Student: The target is EthD, a protein from Micrococcales. Its site is a stretch of helices and loops running into a strand, and the binder is an antibody Fv.

Target sequence: MDHASTGLLIVTTTPAPGVSEPDFHRWYDEVHVPELRQRVPGIESVERYRGSDAEHPTRFVAVYRISRPANDVLADMRTPGVPGAAAFVDVAAHPPVIAGFDAIG

Starting Fv: VH: QVQLKQSGAELMKPGASVKISCKATGYSINVHPMEWVKQRPGHGLEWIGEIILMMNEINYNEKFKGKATLTADTSSNTAYMQLSSLTSEDSAVYYCARGKTDEDHPLVPLGMDFWGQGTSVTVSS VL: DIQLTQSPASLSASVGETVTITCRASGNAGKWLAWYQQKQGKSPQLLVYNADTLEDGVPSRFSGSGSGTQYSLKINSLQPEDFGNYYCQHLSPRTYTFGGGTKLELK

Structure prediction before any mutation:
């Protein structure tokens, strides 16, 4: 357990139309997460989950454990990163949903 | 195509509250931030704040905290701004505008690419 | 927060002239600088974003440039429809700031 963690980001995404799940996960884990961790200070770890709702079979969640206030991490995510997300993530019909949480206490 | 239609002009008494609507067509308000801007006669543009449904976030210009309240109703694809405790300083045209983003960086603010027609609020003195 | 100072506050020019409007930032604004046009009685319209990228549908006689603290909007060969007000804007993650505006009038 990372004792430096002071909060979470919970990010829900859907692969872009026509992107296979293996390709989406490879991009997410090997390209997207490393780029975010380089650009956005305070991302300590990322765990990934598949949605359990059978009516949304391609909805995925990334849980980022963070060591800075959630609002500061979110602000840094609003800076430009490397190109390529539009090839893998649906940003139109099922856009990402991002929520930040600070630890209580 | 993309349009933002705002509610009509309002004549208000001091101390009252007003709620301005901004209905979006041609896109989902879940995909782009909604921005709000004030323009007094003979003055420039002043950013009030934004609601970013993708991030579940509302940001206000410090000058408008406590004055403006931003909300949205995704089922009607409509954003709202409420102005409270009106004074003559609140007499202005108010715009909603769509926050421009690009597909590779959907969170990065680039500007305001579509604007509503404006809502005139007049507060009697 | 970054403050923006536009120059000049007003400008008279004739059709066919080339004009330049400037926007000075109180700190490094990077690429996060936009320009708007507001014609009399109309809503603002986006002209330029990312300091130098022209919005789709905007005539090529408009161009933006600059970096750091100094930014410019240039309008080549003014047309009658170009008279009105021009605003720069800086966009940071939580705070957007408009310049004071420049009124472009027919001489």
């Amino acid at each position: 357990m990372d004792h430096a963690s002071t909060g979470l980001l919970i990010v829900t995404t859907t692969p872009a139309p026509g992107v296979s799940e293996p390709d989406f996960h490879r991009w997410y884990d090997e390209v997207h997460v490393p780029e975010l961790r380089q650009r956005v200070p305070g991302i300590e770890s990322v765990e990934r989950y598949r949605g359990s709702d059978a009516e949304h079979p391609t909805r995925f969640v990334a849980v980022y454990r963070i060591s800075r206030p959630a609002n500061d991490v979110l602000a840094d995510m609003r800076t430009p990163g490397v190109p390529g997300a539009a090839a893998f993530v649906d940003v139109a019909a099922h856009p990402p949903v991002i929520a930040g949480f600070d630890a209580i206490g | 195509q993309v349009q933002l239609k705002q509610s009509g002009a309002e004549l208000m008494k001091p101390g009252a509250s007003v709620k301005i609507s901004c209905k979006a067509t041609g896109y989902s308000i879940n995909v782009h931030p909604m921005e709000w801007v004030k323009q007094r006669p003979g003055h420039g543009l002043e950013w009030i704040g934004e609601i970013i449904l993708m991030m579940n976030e509302i940001n206000y210009n410090e000058k408008f905290k406590g004055k403006a309240t931003l909300t949205a109703d995704t089922s009607s694809n409509t954003a709202y701004m409420q102005l409270s405790s009106l004074t003559s300083e609140d007499s202005a045209v108010y715009y909603c505008a769509r926050g421009k983003t690009d597909e590779d960086h959907p969170l990065v603010p680039l500007g305001m690419d579509f604007w509503g027609q404006g809502t005139s609020v007049t507060v009697s003195s | 927060d970054i403050q923006l100072t536009q120059s000049p506050a007003s400008l008279s020019a004739s059709v066919g002239e080339t004009v330049t409007i400037t926007c000075r930032a109180s700190g490094n604004a990077g690429k996060w600088l936009a320009w708007y046009q507001q014609k009399q009685g109309k809503s603002p319209q986006l002209l330029v974003y990312n300091a130098d990228t022209l919005e789709d549908g905007v005539p090529s006689r408009f161009s933006g440039s600059g970096s750091g603290t100094q930014y410019s909007l240039k309008i080549n060969s003014l047309q009658p429809e170009d008279f009105g007000n021009y605003y720069c804007q800086h966009l940071s993650p939580r705070t957007y700031t408009f310049g004071g505006g420049t009124k472009l009038e027919l001489k």

How do they meet?

Tutor: The structures and binding outcomes here are computed predictions, not measurements. Numbering runs sequentially along each chain, without an antibody scheme. Target Arg78 forms a salt bridge with heavy-chain Glu50 and hydrogen bonds with heavy-chain Leu107 and light-chain Pro93 and Tyr96. Heavy-chain Met54 bonds backbone to backbone with target Ile98.

Student: What does heavy-chain p.Val31Ile + light-chain p.Arg94Tyr do?

Tutor: It is predicted to weaken binding. Ile31 keeps target Pro95 but loses Ala92. Tyr94 rests against target Ala75, giving up arginine's hydrogen bond to target Asn71, and light-chain Pro93 loses its bond to target Arg78. Either edit could be responsible. The starting design remains the current lead, and edits carry forward only when a design ranks higher.

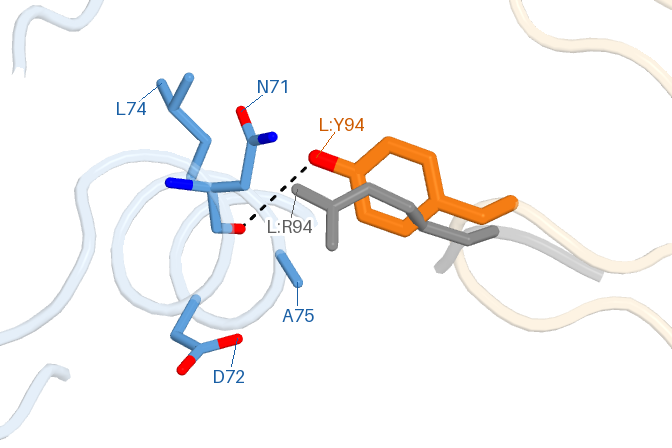
Light-chain p.Arg94Tyr near target Asn71 and Ala75, with the old side chain gray, the new one orange and target residues blue. Throughout, dashed lines are the polar contacts of just the one model drawn; some don't hold up in repeat predictions, and the text doesn't count them.

Student: And heavy-chain p.Val31Met + p.Leu107Ser?

Tutor: A large predicted loss, with no reliable placement of the antibody. Leu107 lies against target Arg78 and Ile98, and small, polar serine probably cannot replace that packing, though Met31 may contribute too.

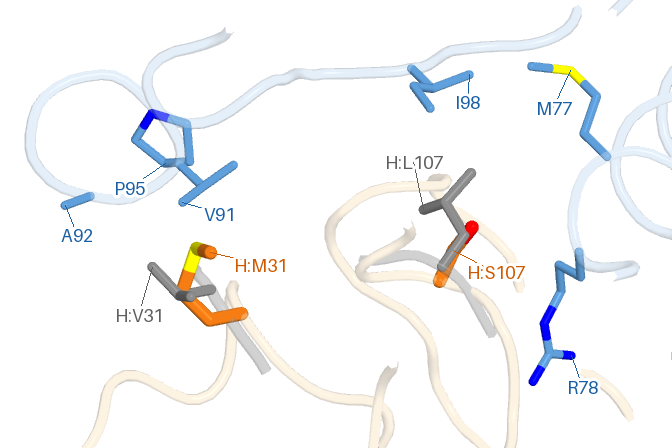
Heavy-chain p.Val31Met + p.Leu107Ser with target Arg78, Ala92, Pro95 and Ile98.

Student: What about heavy-chain p.Val108Pro + p.Pro109Phe?

Tutor: It ranks far lower, and its contacts are too uncertain to read. Originally, Val108 spans target Arg78 to Pro80, and Pro109 also meets that arginine. Moving a rigid proline while adding a bulky ring may reshape CDR-H3.

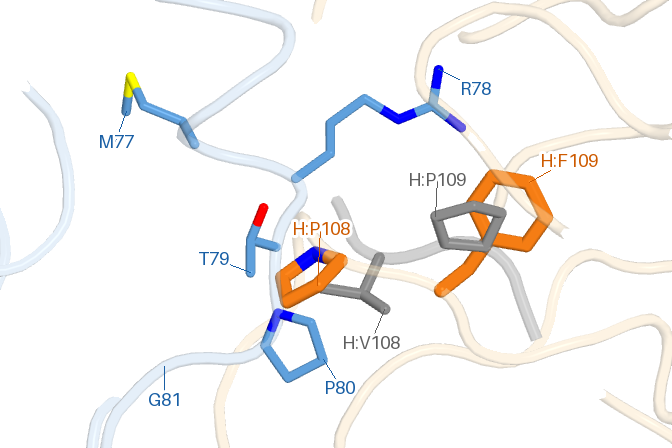
Heavy-chain p.Val108Pro + p.Pro109Phe beside target Arg78, Thr79 and Pro80.

Student: How does light-chain p.Pro93Ser fare?

Tutor: Predicted binding is essentially unchanged. Serine keeps both the packing against target Ala75 and the bond to target Arg78. That bond uses the antibody's backbone, which may explain the tolerance.

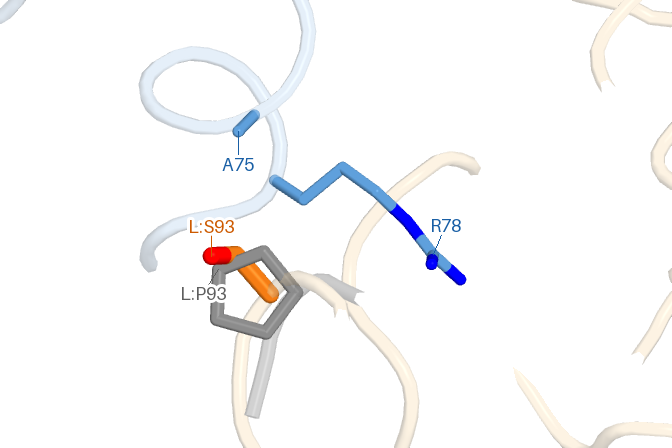
Light-chain p.Pro93Ser with target Ala75 and Arg78.

Student: And heavy-chain p.His105Asn + p.Pro106Phe?

Tutor: The modelled interaction gets stronger, making this the current lead. Proline reaches only target Val91, whereas Phe106 also covers target Ala85 and Pro96, a nonpolar patch suited to its ring. Asn105 keeps the hydrogen bond to target Gly81 but leaves Pro80. Elsewhere, light-chain Arg94 gains a salt bridge with target Asp72, while heavy-chain Asp104 loses bonds to target Gly84 and Ala85. The ring plausibly helps, but neither edit is tested alone.

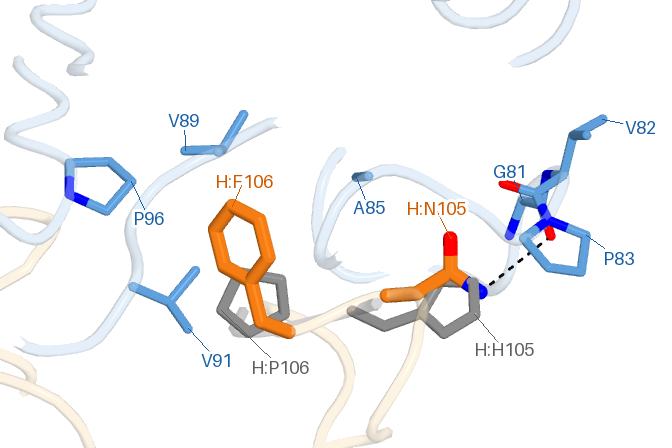
Heavy-chain p.His105Asn + p.Pro106Phe with target Gly81, Ala85, Val91 and Pro96.

Student: What happens with heavy-chain p.Met55Arg + p.Asn105His?

Tutor: Predicted binding weakens sharply, leaving no dependable pose. Met55 nestles against target Leu74, Arg78 and Ile98, so arginine would put positive charge beside hydrophobic groups and another arginine. That seems likelier to hurt than restoring histidine, though the effects are not separated.

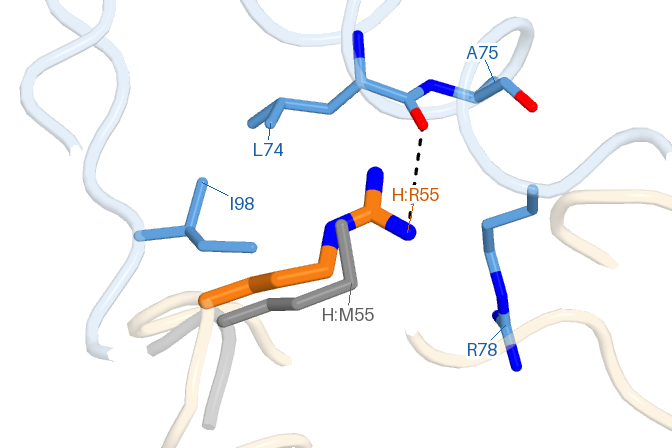
Heavy-chain p.Met55Arg among target Leu74, Arg78 and Ile98.

Student: And heavy-chain p.Val31Leu?

Tutor: This design ranks lower. Valine touches target Pro95, and leucine adds target Val91 and Ala92, but heavy-chain Asn105 loses its bond to target Gly81. The extra bulk may disturb how CDR-H3 sits.

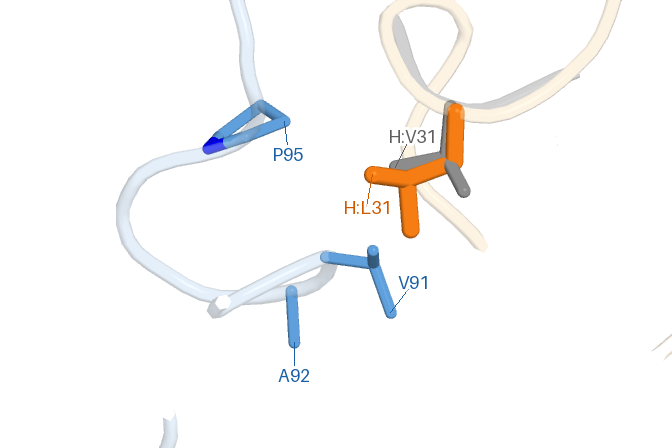
Heavy-chain p.Val31Leu beside target Val91, Ala92 and Pro95.

Student: What about light-chain p.Trp32Glu + p.Glu55Ala?

Tutor: A predicted gain, and both edits join the current lead. Trp32 in CDR-L1 leans on target Pro80, which glutamate only grazes. Position 55 has no consistent target contact before or after. Heavy-chain Asp104 gains a backbone-to-backbone bond with target Ala86, but the edited residues' own contacts do not explain the gain.

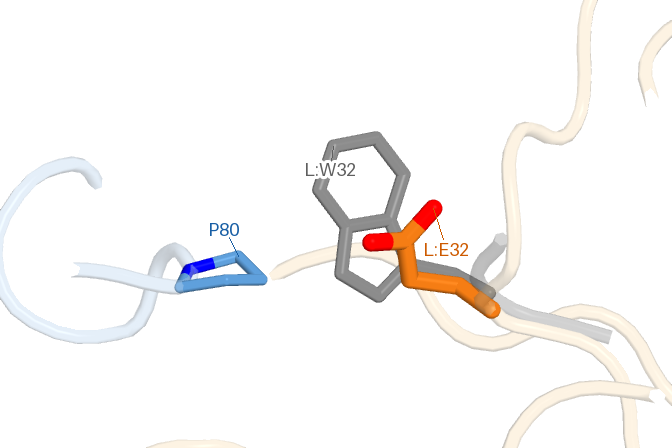
Light-chain p.Trp32Glu near target Pro80.

Student: How does heavy-chain p.Glu50Asp + p.Leu107Phe do?

Tutor: It ranks far lower, without a trustworthy complex. Both original residues hold target Arg78, and Leu107 also meets target Met77 and Ile98. Aspartate may be too short for the salt bridge, or phenylalanine too large for the space.

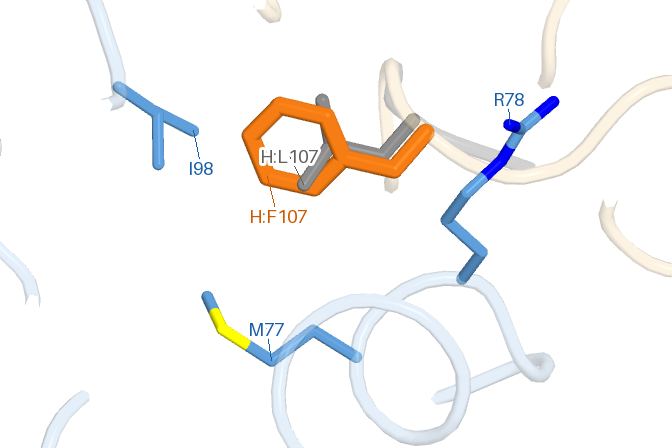
Heavy-chain p.Leu107Phe with target Met77, Arg78 and Ile98.

Student: And heavy-chain p.Glu103Asp?

Tutor: It ranks about level and is not kept. Either acid merely brushes target Ala86, so shortening it probably matters little, although heavy-chain Val108 slips off target Arg78.

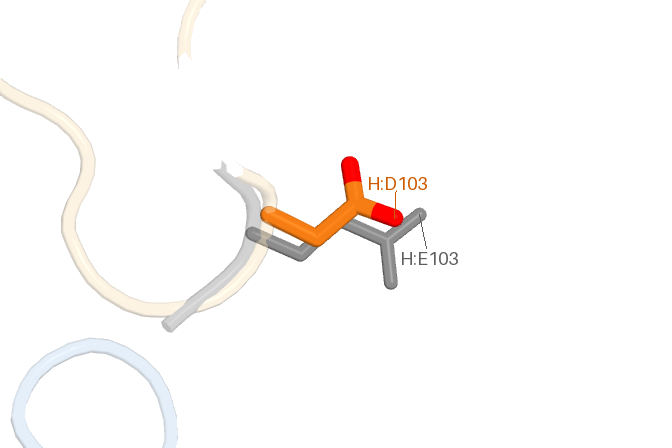
Heavy-chain p.Glu103Asp, with no target residue near enough to draw.

Student: What does heavy-chain p.Phe106Trp + light-chain p.Arg94Gly do?

Tutor: The modelled interaction gets much weaker. Like phenylalanine, tryptophan covers target Ala85, Val89, Val91 and Pro96. Glycine forfeits the salt bridge to target Asp72 and packing against Ala75, and heavy-chain Asn56 loses its bond to target Ile98. Both the missing charge and the larger ring are suspects.

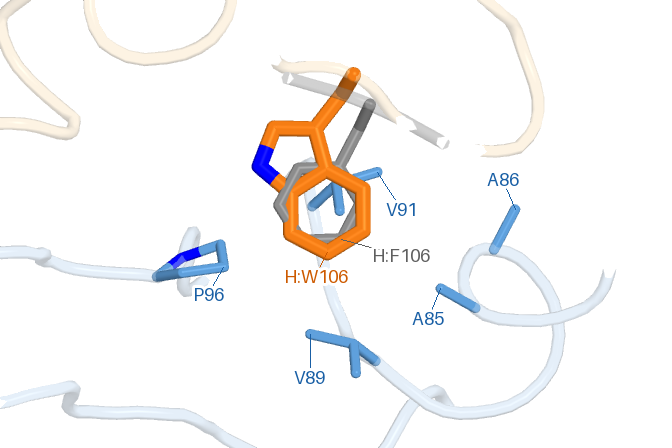
Heavy-chain p.Phe106Trp with target Ala85, Val89, Val91 and Pro96.

Student: And heavy-chain p.Val108Leu + light-chain p.Tyr96Thr?

Tutor: There is no clear predicted change, so the current lead stands. Leu108 retains target Thr79 and Pro80 but loses Arg78, and Thr96 lacks tyrosine's hydrogen bond to that arginine. Apparently some contacts with it are dispensable.

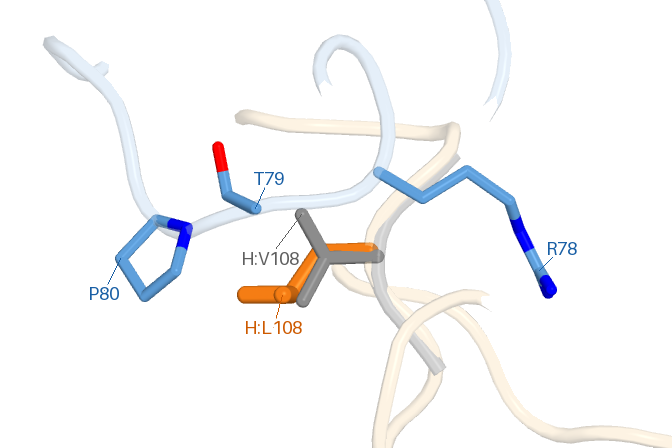
Heavy-chain p.Val108Leu beside target Arg78, Thr79 and Pro80.

Student: What about light-chain p.Pro93Asn?

Tutor: A predicted loss. Asparagine adds hydrogen bonds to target Ala75 and Asp76 and touches Thr79, but drops the backbone bond to target Arg78. Serine preserves that bond, suggesting it is worth more than these additions.

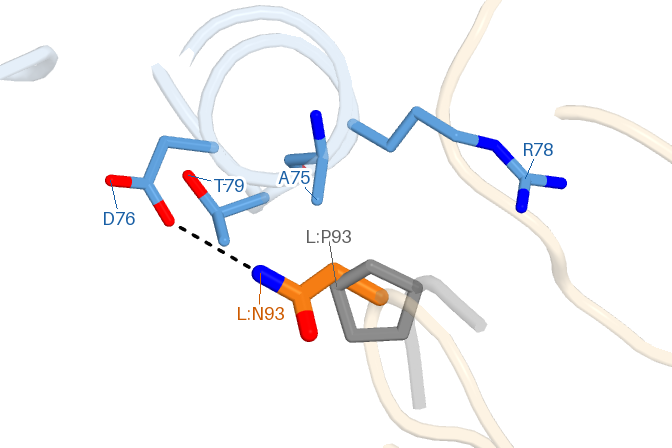
Light-chain p.Pro93Asn with target Ala75, Asp76, Arg78 and Thr79.

Student: How does heavy-chain p.Asp104Phe + p.Phe106Tyr fare?

Tutor: It is predicted to weaken binding greatly. Phe104 keeps aspartate's contacts with target Pro83, Ala85 and Ala86, while Tyr106 loses target Ala85. The bond from heavy-chain Asn56 to target Ile98 also disappears. A hydroxyl may suit the nonpolar patch poorly, but replacing the acid could matter too.

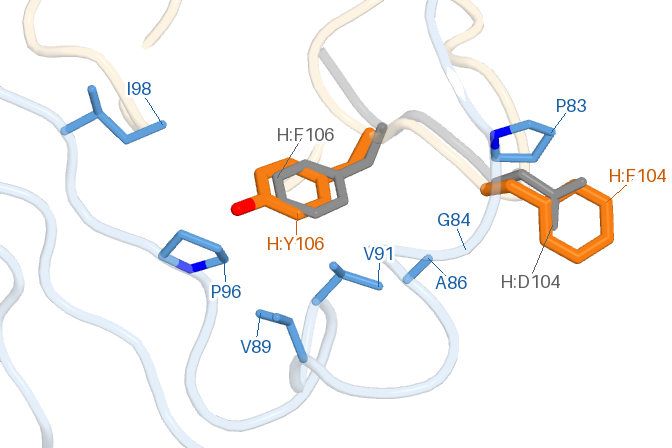
Heavy-chain p.Asp104Phe + p.Phe106Tyr with target Pro83, Ala86, Val91 and Pro96.

Student: And heavy-chain p.Phe106Trp + p.Pro109Thr?

Tutor: A large predicted loss. Trp106 trades target Val89 for Ile98. Thr109 hydrogen-bonds to target Arg78 in place of proline's packing, while light-chain Pro93 loses its bond there. An oversized ring or a looser loop could be the cause.

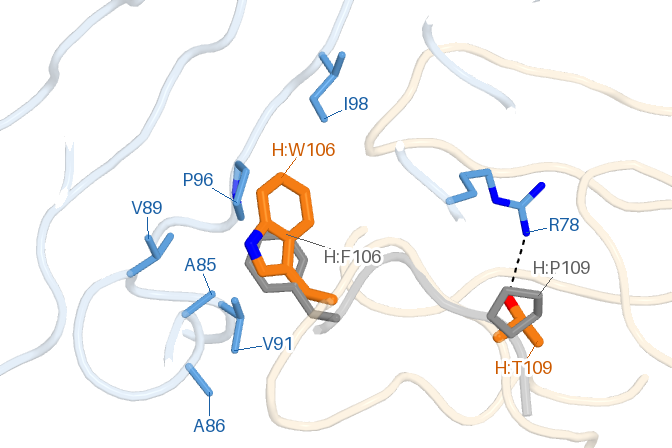
Heavy-chain p.Phe106Trp + p.Pro109Thr with target Arg78, Val89, Val91 and Ile98.

Student: What happens with heavy-chain p.Glu103Tyr + light-chain p.Pro93Thr?

Tutor: The design ranks far lower. Tyr103 reaches target Val91, where glutamate hardly meets the target, and Thr93 adds contacts along target Ala75, Arg78 and Thr79. However, heavy-chain Phe106 loses target Ala85 and Val89, and heavy-chain Asp104 shifts its bonding from target Ala86 to Gly84. The new contacts may displace better ones.

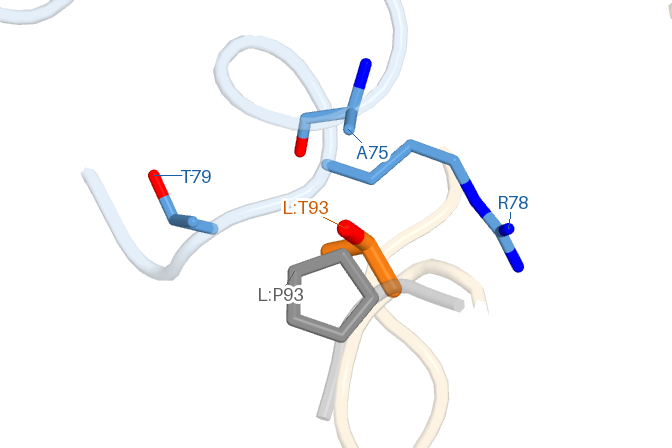
Light-chain p.Pro93Thr beside target Ala75, Arg78 and Thr79.

Student: And heavy-chain p.Glu57Leu?

Tutor: It is predicted to strengthen binding and becomes the current lead. At this CDR-H2 position, both side chains only skim target Asn71 and Leu74, and heavy-chain Val108 loses target Arg78, so contacts do not explain the gain. Perhaps an uncharged residue sits more comfortably near the target's leucine.

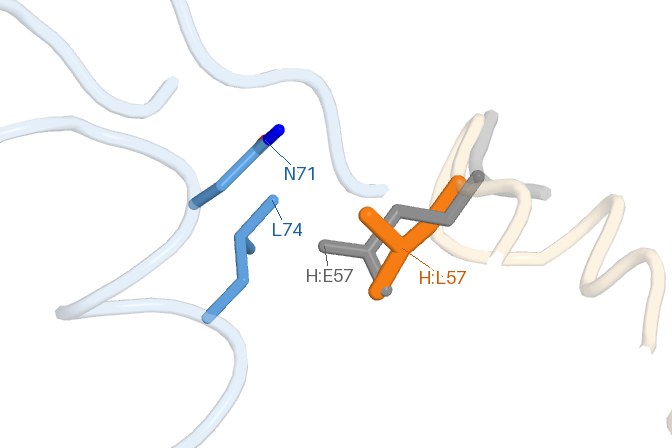
Heavy-chain p.Glu57Leu near target Asn71 and Leu74.

Student: Which design is best overall?

Tutor: That one, which ranks far higher than the start and has a confidently predicted interface. It carries heavy-chain p.Glu57Leu + p.His105Asn + p.Pro106Phe and light-chain p.Trp32Glu + p.Glu55Ala.

Final Fv: VH: QVQLKQSGAELMKPGASVKISCKATGYSINVHPMEWVKQRPGHGLEWIGEIILMMNLINYNEKFKGKATLTADTSSNTAYMQLSSLTSEDSAVYYCARGKTDEDNFLVPLGMDFWGQGTSVTVSS VL: DIQLTQSPASLSASVGETVTITCRASGNAGKELAWYQQKQGKSPQLLVYNADTLADGVPSRFSGSGSGTQYSLKINSLQPEDFGNYYCQHLSPRTYTFGGGTKLELK

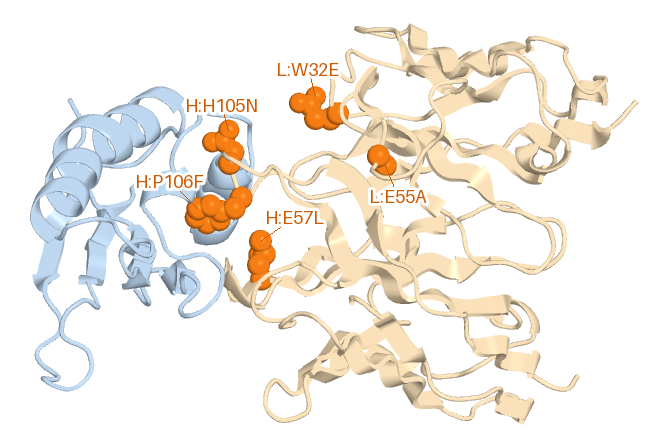
The whole final complex, with the target pale blue, the binder pale orange and side chains that differ from the start as orange spheres.

Student: So what does this target want from a binder?

Tutor: The predictions favor enclosing target Arg78 with an acid, heavy-chain Glu50, and nonpolar neighbors, heavy-chain Ile52, Met55, Leu107 and Pro109. Proline or serine at light-chain 93 supplies a backbone bond to it. They also favor phenylalanine at heavy-chain 106 on the hydrophobic patch around target Val89, Val91 and Pro96, and a positive light-chain Arg94 opposite target Asp72. Heavy-chain Met54, Asn56, Asp104 and Asn105 hydrogen-bond to the target's backbone. At the rim, the preference is for valine over leucine at heavy-chain 31, and leucine over glutamate at heavy-chain 57.

The predictions discourage asparagine at light-chain 93. Less certainly, since the evidence comes from paired edits, they discourage positive charge at heavy-chain 55, larger or more polar rings at heavy-chain 106, and replacing heavy-chain Leu107 or Pro109. Extra contacts tend not to pay when they disturb existing ones.